# Replacements in a nanobody against a glycosyltransferase

The target, a glycosyltransferase from Gammaproteobacteria: MTYKYPDAVLMIFCKAPIAGQVKTRLTTELTAEQAMQVHIELTYRTLQLATGSNLCPVQLWCTPSTDHPFFTVSAQIWHVNIKRVGFR

The starting nanobody, numbered sequentially along its chain: EVQLVESGGGLVQAGGSLRLFCAASGFTSSDSITAWLRQAPGKRREWVALIFPLGGTLYADSVKDRFTISRDNAKNTVSLQMNSLKPEDTAIYFCARYSYTRPPLWGQGTQVTVSS

Co-folded model of the target and the binder:
């Protein structure tokens, strides 16, 4: 791969997609499940923009942990490293 | 138990079209993402198209405007219409279906070969 800034890293911070815990401002108009689905879709659209930019390597920084299946599948789909927020 | 089966692959000349199908043999959650991925000889598996539970779609830049993913909930199938095919599109095409709480289900793959 040829990056414009190969020594930089683009960090994307993402909460695990748990209904009622993400995009809660949307739940006045959407169910908790629908708001979670919007969160998932927005995360993937962000990943496409970041990985397609060729600016630098992309990392997905996950909270509360990297264990959620969404993160492990997303790492496979996008070929990105996943990191846990707050890991020392 | 849900099983995924891909079909519709084959040999086609450059500029031609194929339609791939991904059929599930069981109930699936309405919260599932369905993805088409491909693996060309000597390359890693890469995604080409996704359809989200709410109906939104996402395409890899290399196939945008040539491929169309669509879903038929009544038949529990997802299809990939591939137009203006190029030799670079030659690969084994896989469908995957996953939700926010479950690991993906993968199909066995279907070969697409585009001759010049």

All structures and binding effects described here are inferred by computation, not observed in experiments.

## Leu31, Val52 and Gln59

The nanobody first receives leucine in place of Asp31 in CDR1, with valine in place of Phe52 and glutamine in place of Tyr59 in CDR2. This mutant is predicted to diminish binding sharply. Originally, Asp31 lies near the target's like-charged Glu33, Phe52 rests against its Glu41 and Tyr44, and Tyr59 makes a backbone hydrogen bond to its Gln48. The mutant has no reliable pose, so we cannot tell what becomes of these contacts.

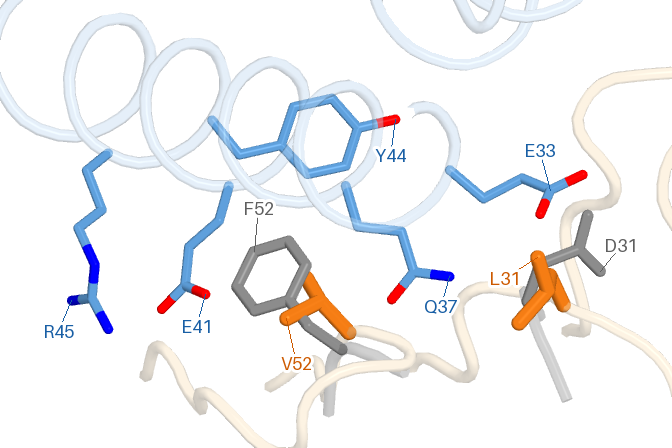
Valine at 52 and leucine at 31 near target Glu33, Glu41 and Tyr44, with old side chains gray, new ones orange and target residues blue. Here and below, any dashes link polar atoms that lie close in one sampled model; a bond that most other predictions lack is treated as absent in the text.

## Ile31, Ala50 and Trp52

Isoleucine in place of Asp31, alanine in place of Leu50 and tryptophan in place of Phe52 are together predicted to diminish binding greatly. Again the complex is uncertain. Leu50 and Phe52 both touch the target's Tyr44, so shrinking one and enlarging the other may spoil a shared fit.

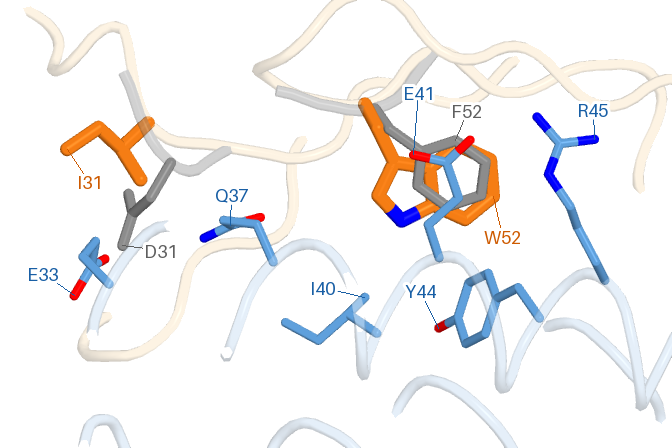
Tryptophan at 52 and isoleucine at 31, overlaid on the earlier pose, near target Glu33, Glu41 and Tyr44.

## Leu104

Leucine in place of Pro104, in CDR3, is predicted to boost binding. Both residues contact the target's Val73, but leucine may fit that hydrophobic side chain better or free the loop from proline's constraint. This becomes the best design so far.

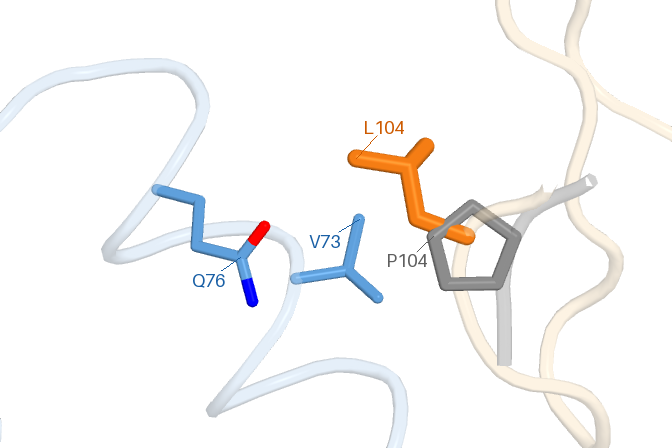
Leucine at 104 beside target Val73 and Gln76.

## Arg100

With arginine in place of Tyr100 in CDR3, the mutant is predicted to diminish binding. The tyrosine lies against the target's Glu33, Met36 and Ile40 and hydrogen-bonds to Glu33. Arginine keeps only the Met36 contact and a backbone hydrogen bond to the target's His68. It forms no salt bridge with Glu33, and its charge probably suits this partly hydrophobic patch poorly.

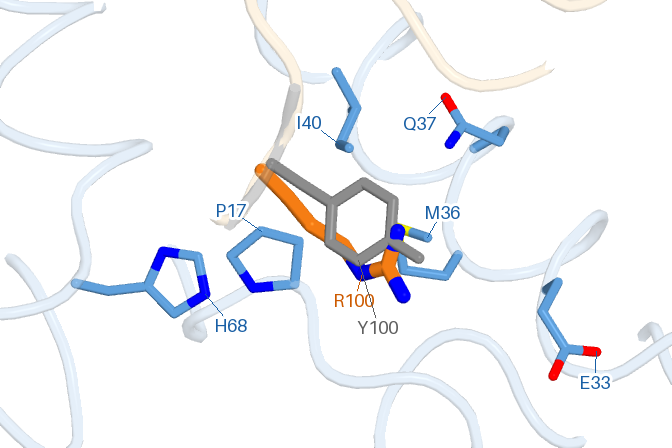
Arginine at 100 near target Glu33, Met36, Ile40 and His68.

## Asn31, Tyr52 and Phe98

Asparagine in place of Asp31, tyrosine in place of Phe52 and phenylalanine in place of Tyr98 in CDR3 leave predicted binding about the same. Neither residue at 31 has a lasting contact here. Tyr52 keeps the target's Glu41 and Tyr44 and adds Gln37 and Ile40, while Phe98 keeps Val73 but trades Tyr44 for Ile77.

Elsewhere, the backbones of nanobody Leu54 and Gly55 gain hydrogen bonds to the target's Gln37, while Thr57 loses its bond to the target's Arg45 and Tyr100 its bond to Glu33. Gains and losses may cancel, and the mutant is set aside.

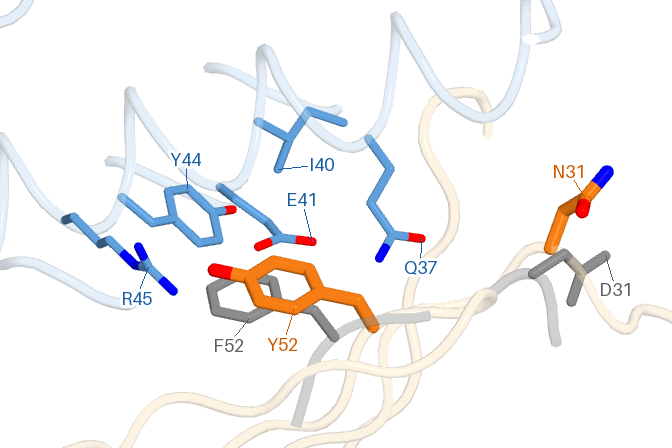
Tyrosine at 52 and asparagine at 31, with target Gln37, Ile40, Glu41 and Tyr44.

## Met52, Trp98 and Tyr104

Next come methionine in place of Phe52, tryptophan in place of Tyr98 and tyrosine in place of Leu104, which are predicted to diminish binding severely. No convincing complex emerges. Tyr98 and Leu104 both touch the target's Val73, so larger rings could crowd that spot, although losing Phe52 could also be responsible.

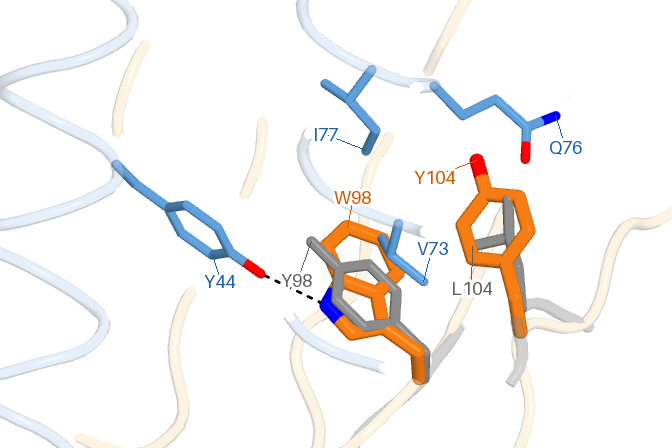
Tryptophan at 98 and tyrosine at 104 near target Tyr44, Val73 and Ile77.

## Phe103

Phenylalanine in place of Pro103, in CDR3, is predicted to diminish binding. Neither residue touches the target consistently, but the nanobody's Tyr100 loses its hydrogen bond to the target's Glu33. The effect may be indirect, through the shape of the loop.

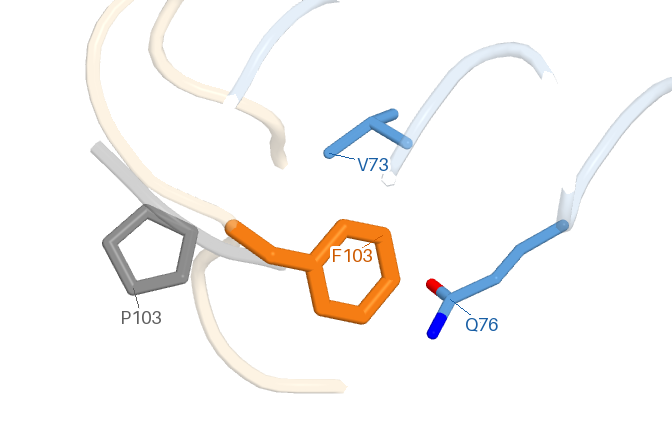
Phenylalanine at 103, with target Val73 and Gln76.

## Ile50, Thr59 and Phe98

Combining isoleucine in place of Leu50, threonine in place of Tyr59 and phenylalanine in place of Tyr98 is predicted to boost binding. Ile50 still meets the target's Tyr44, and Thr59 keeps the backbone bond to Gln48, which needs no particular side chain. Phe98 gives up the hydrogen bond to Tyr44 but stays against Tyr44 and Val73 and adds Ile77, a hydrophobic setting that plausibly suits a plain ring. The nanobody's Leu58 loses touch with Gln48. No single replacement can take the credit, and all three enter the best design so far.

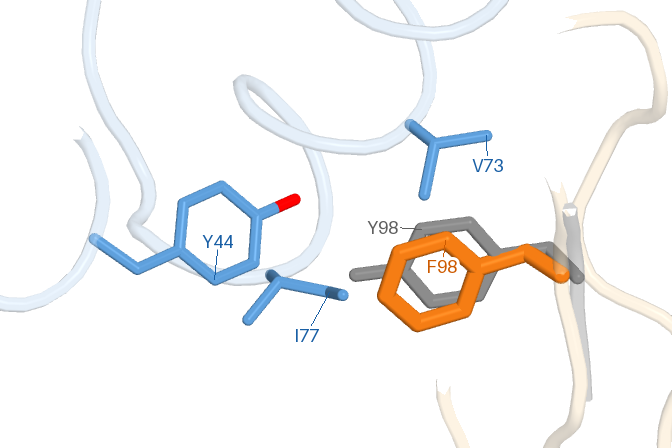
Phenylalanine at 98 with target Tyr44, Val73 and Ile77.

## Glu31, Gly58 and Ala103

A mutant with glutamate in place of Asp31, glycine in place of Leu58 and alanine in place of Pro103 is predicted to diminish binding greatly. It cannot be placed reliably. Glutamate retains the negative charge that faces the target's Glu33, and Pro103 only grazes Val73. The likelier culprit is glycine, which removes a CDR2 side chain spanning the target's Tyr44, Arg45 and Trp78.

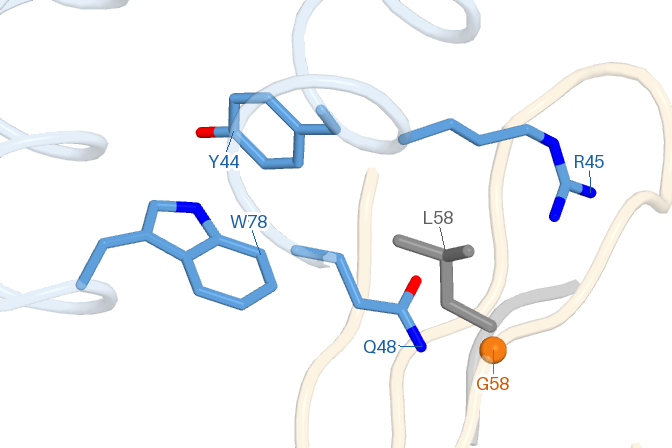
Glycine at 58 with target Tyr44, Arg45, Gln48 and Trp78.

## Lys52, Arg58 and Ala98

Lysine in place of Phe52, arginine in place of Leu58 and alanine in place of Phe98 are predicted to diminish binding drastically. All three original side chains lie against the target's Tyr44. Swapping them for two positive charges and a methyl group plausibly dismantles that hydrophobic cluster, though no dependable pose is available to show it.

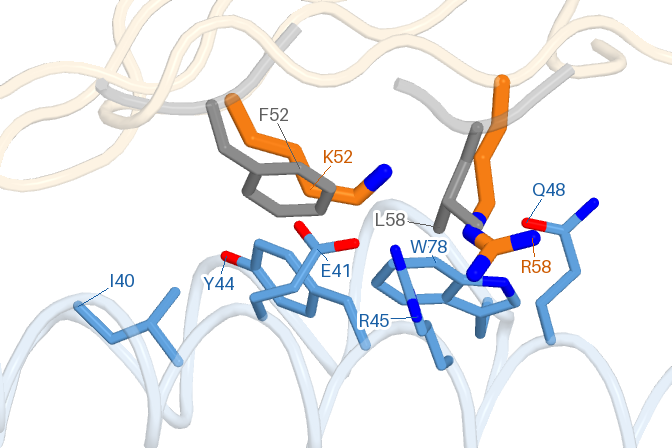
Arginine at 58 and lysine at 52 near target Glu41, Tyr44, Arg45 and Trp78.

## Lys52

On its own, lysine in place of Phe52 is predicted to diminish binding sharply. The pose is again uncertain, and this replacement could suffice to explain the previous mutant. The target's Glu41 might seem to invite a positive charge, but a flexible lysine apparently cannot stand in for a ring against Glu41 and Tyr44.

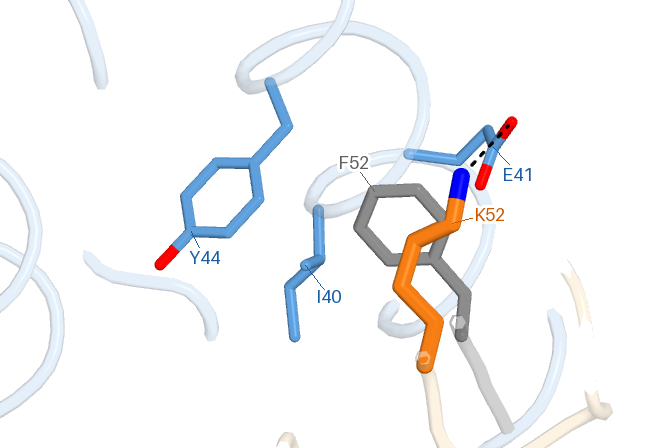
Lysine at 52 with target Ile40, Glu41 and Tyr44.

## Ile101

Isoleucine in place of Thr101, in CDR3, leaves predicted binding essentially unchanged. Threonine just brushes the target's Pro69 and isoleucine finds no regular partner, so the added hydrophobic surface seems to go unused. Thr101 stays.

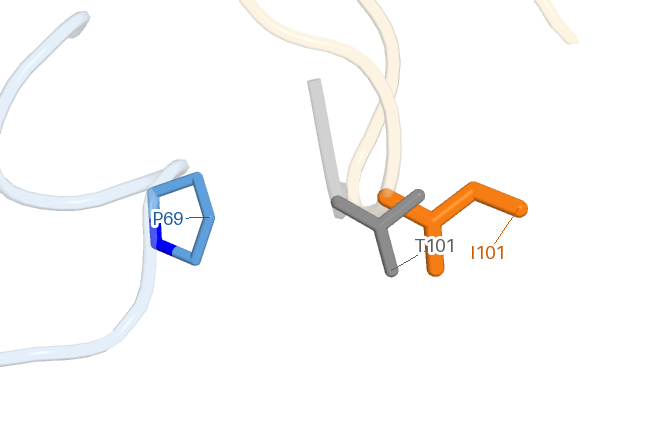
Isoleucine at 101 with target Pro69.

## Leu33, Ala58 and Leu101

The nanobody now takes leucine in place of Ile33 in CDR1, alanine in place of Leu58 and leucine in place of Thr101. Together they are predicted to diminish binding greatly. Leu33 reaches the target's Tyr44, where Ile33 only skims Ile40, and Leu101 makes no stable contact. Ala58 loses Tyr44 and Trp78, barely reaching Arg45 and Gln48.

Meanwhile, the nanobody's Ile50 picks up Trp78, and Phe98 leaves Tyr44 and Ile77 for the target's Pro69 and Phe70. This looks like an interface rearranging around a gap at 58, although the alanine is not tested alone.

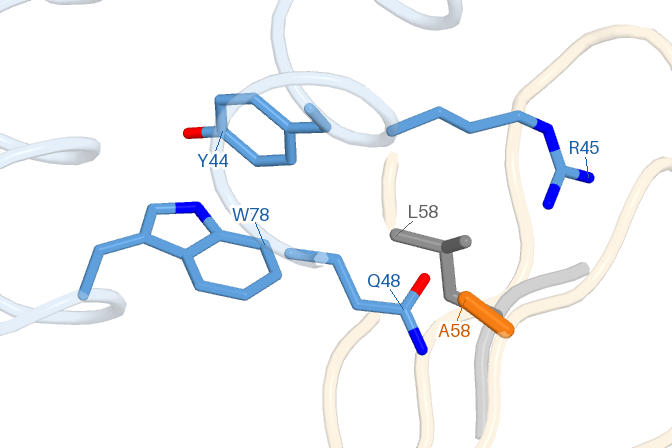
Alanine at 58 with target Tyr44, Arg45, Gln48 and Trp78.

## Gly52

Glycine in place of Phe52 is predicted to diminish binding severely. Nothing remains of the side chain that covered the target's Glu41 and Tyr44, and no credible pose forms. Since glycine adds no charge, losing the ring seems damaging in itself, though a looser backbone may contribute.

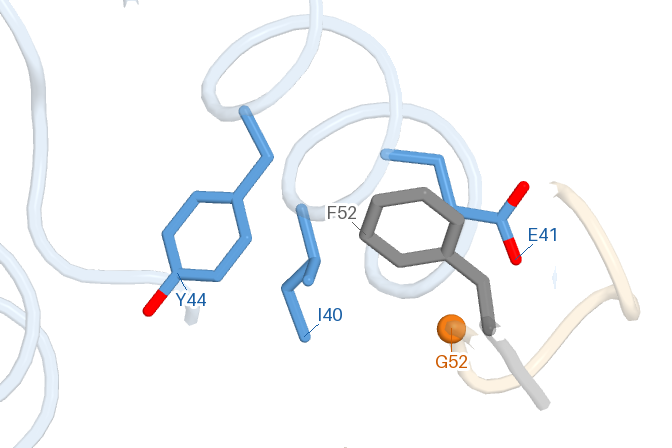
Glycine at 52 with target Ile40, Glu41 and Tyr44.

## Leu50, Gly52 and Lys54

Within CDR2, leucine in place of Ile50, glycine in place of Phe52 and lysine in place of Leu54 are predicted to diminish binding greatly. Before the change, Ile50 touches the target's Tyr44 and Leu54 its Gln37; afterwards the complex is unresolved. Gly52 does as much alone, so we learn little about its companions.

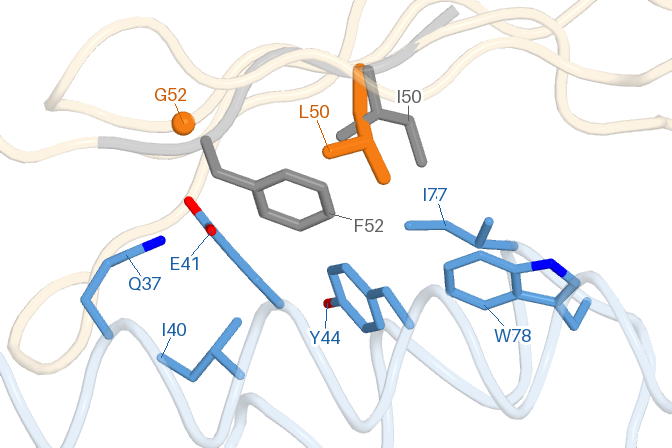
Leucine at 50 and glycine at 52 near target Glu41, Tyr44 and Trp78.

## Thr31, Ser34 and Thr100

Threonine in place of Asp31, serine in place of Thr34 in CDR1 and threonine in place of Tyr100 are predicted to boost binding. Thr31 makes no lasting contact but removes the negative charge near the target's Glu33. Position 34 has no regular partner before or after.

Thr100 gives up Glu33 and the backbone bond to His68, settling against the target's Pro17 and Met36, while the nanobody's Leu58 regains Gln48. Less repulsion and a compact fit at 100 could both help, but their effects cannot be separated. This becomes the best design so far.

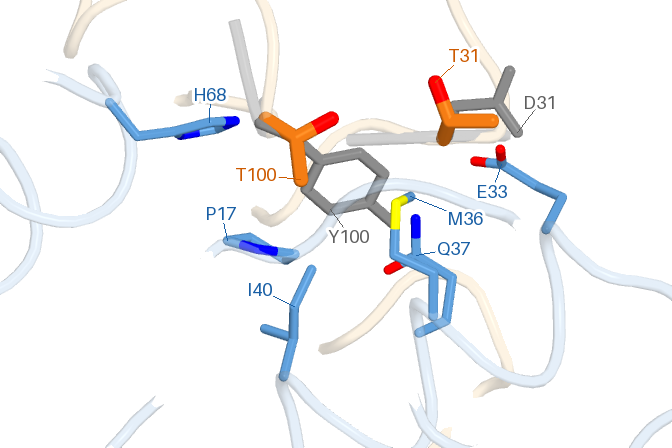
Threonines at 100 and 31 near target Pro17, Glu33, Met36 and His68.

## Arg33, His59 and Phe100

With arginine in place of Ile33, histidine in place of Thr59 and phenylalanine in place of Thr100, the mutant is predicted to diminish binding sharply. Arg33 gains a hydrogen bond to the target's Gln37, and His59 preserves the backbone bond to Gln48. Phe100 abandons Pro17 and Met36 for the target's Ile40, Phe70 and Val73, while the nanobody's Phe52 loses a contact with Ile40. The new ring or the charge at 33 may disturb the packing, but the contacts do not clearly explain so large a drop.

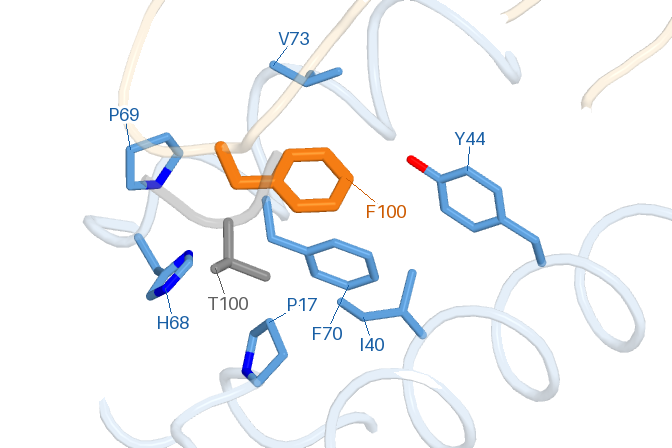
Phenylalanine at 100 with target Pro17, Ile40, Phe70 and Val73.

## Asp31, Tyr98 and Tyr100

Aspartate in place of Thr31, tyrosine in place of Phe98 and tyrosine in place of Thr100 restore three starting residues and are predicted to diminish binding. Asp31 only grazes the target's Gln37. Tyr98 recovers its hydrogen bond to Tyr44, and Tyr100 adds Ile40 and bonds to Glu33 and His68, without either losing its existing partners. The richer contacts do not explain the outcome, though burying polar groups may cost more than these bonds repay.

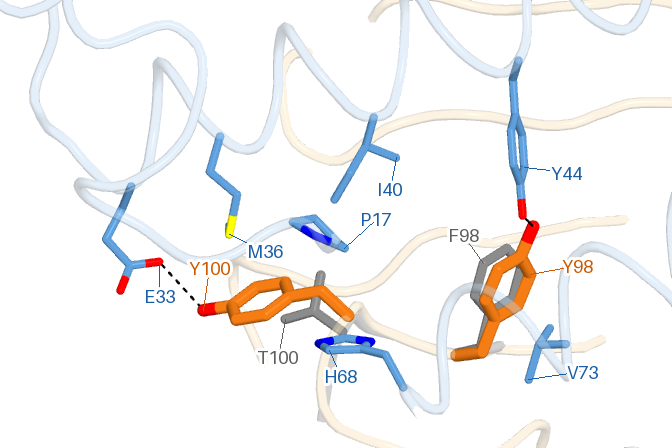
Tyrosines at 100 and 98 near target Glu33, Met36, Tyr44, His68 and Val73.

## The final design

The best design overall carries Thr31, Ser34, Ile50, Thr59, Phe98, Thr100 and Leu104. Together these replacements are predicted to boost binding greatly over the start, with moderate confidence in the modelled interface.

Its sequence: EVQLVESGGGLVQAGGSLRLFCAASGFTSSTSISAWLRQAPGKRREWVAIIFPLGGTLTADSVKDRFTISRDNAKNTVSLQMNSLKPEDTAIYFCARFSTTRPLLWGQGTQVTVSS

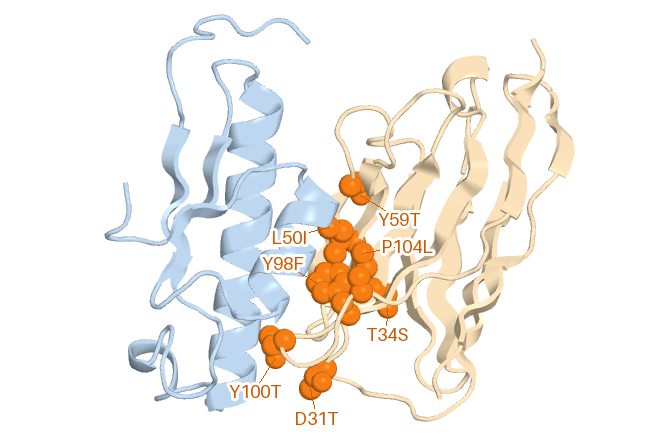
The final complex, with the target pale blue, the nanobody pale orange and the side chains that differ from the start as orange spheres.

## What this target wants from a binder

The predictions favor hydrophobic packing around the target's helical Tyr44, supplied by the nanobody's Ile50, Phe52, Leu58 and Phe98. Position 52 appears to need a phenylalanine-sized ring: tyrosine is tolerated in combination, while lysine and glycine are each very costly alone. Leucine is worth keeping at 58, since every mutant that changes it fares far worse, though always with other replacements present.

In CDR3, the predictions favor leucine at 104 against the target's Val73, the only gain traced to one replacement, and keeping proline at 103. With less certainty, they favor phenylalanine at 98, a compact threonine at 100 against Pro17 and Met36, and an uncharged residue at 31.

Around this core, the nanobody's Trp47 covers the target's Gln48, Ile77 and Trp78, and its Arg44 and Arg45 meet His79, though none of these is varied. Pro53 and Leu54 rest on the target's Gln37, and the backbones of Thr57 and Thr59 bond to its Arg45 and Gln48.

The predictions argue against opening gaps around the target's Tyr44, placing positive charge at nanobody positions 52 or 100, and assuming that extra hydrogen bonds make a better design.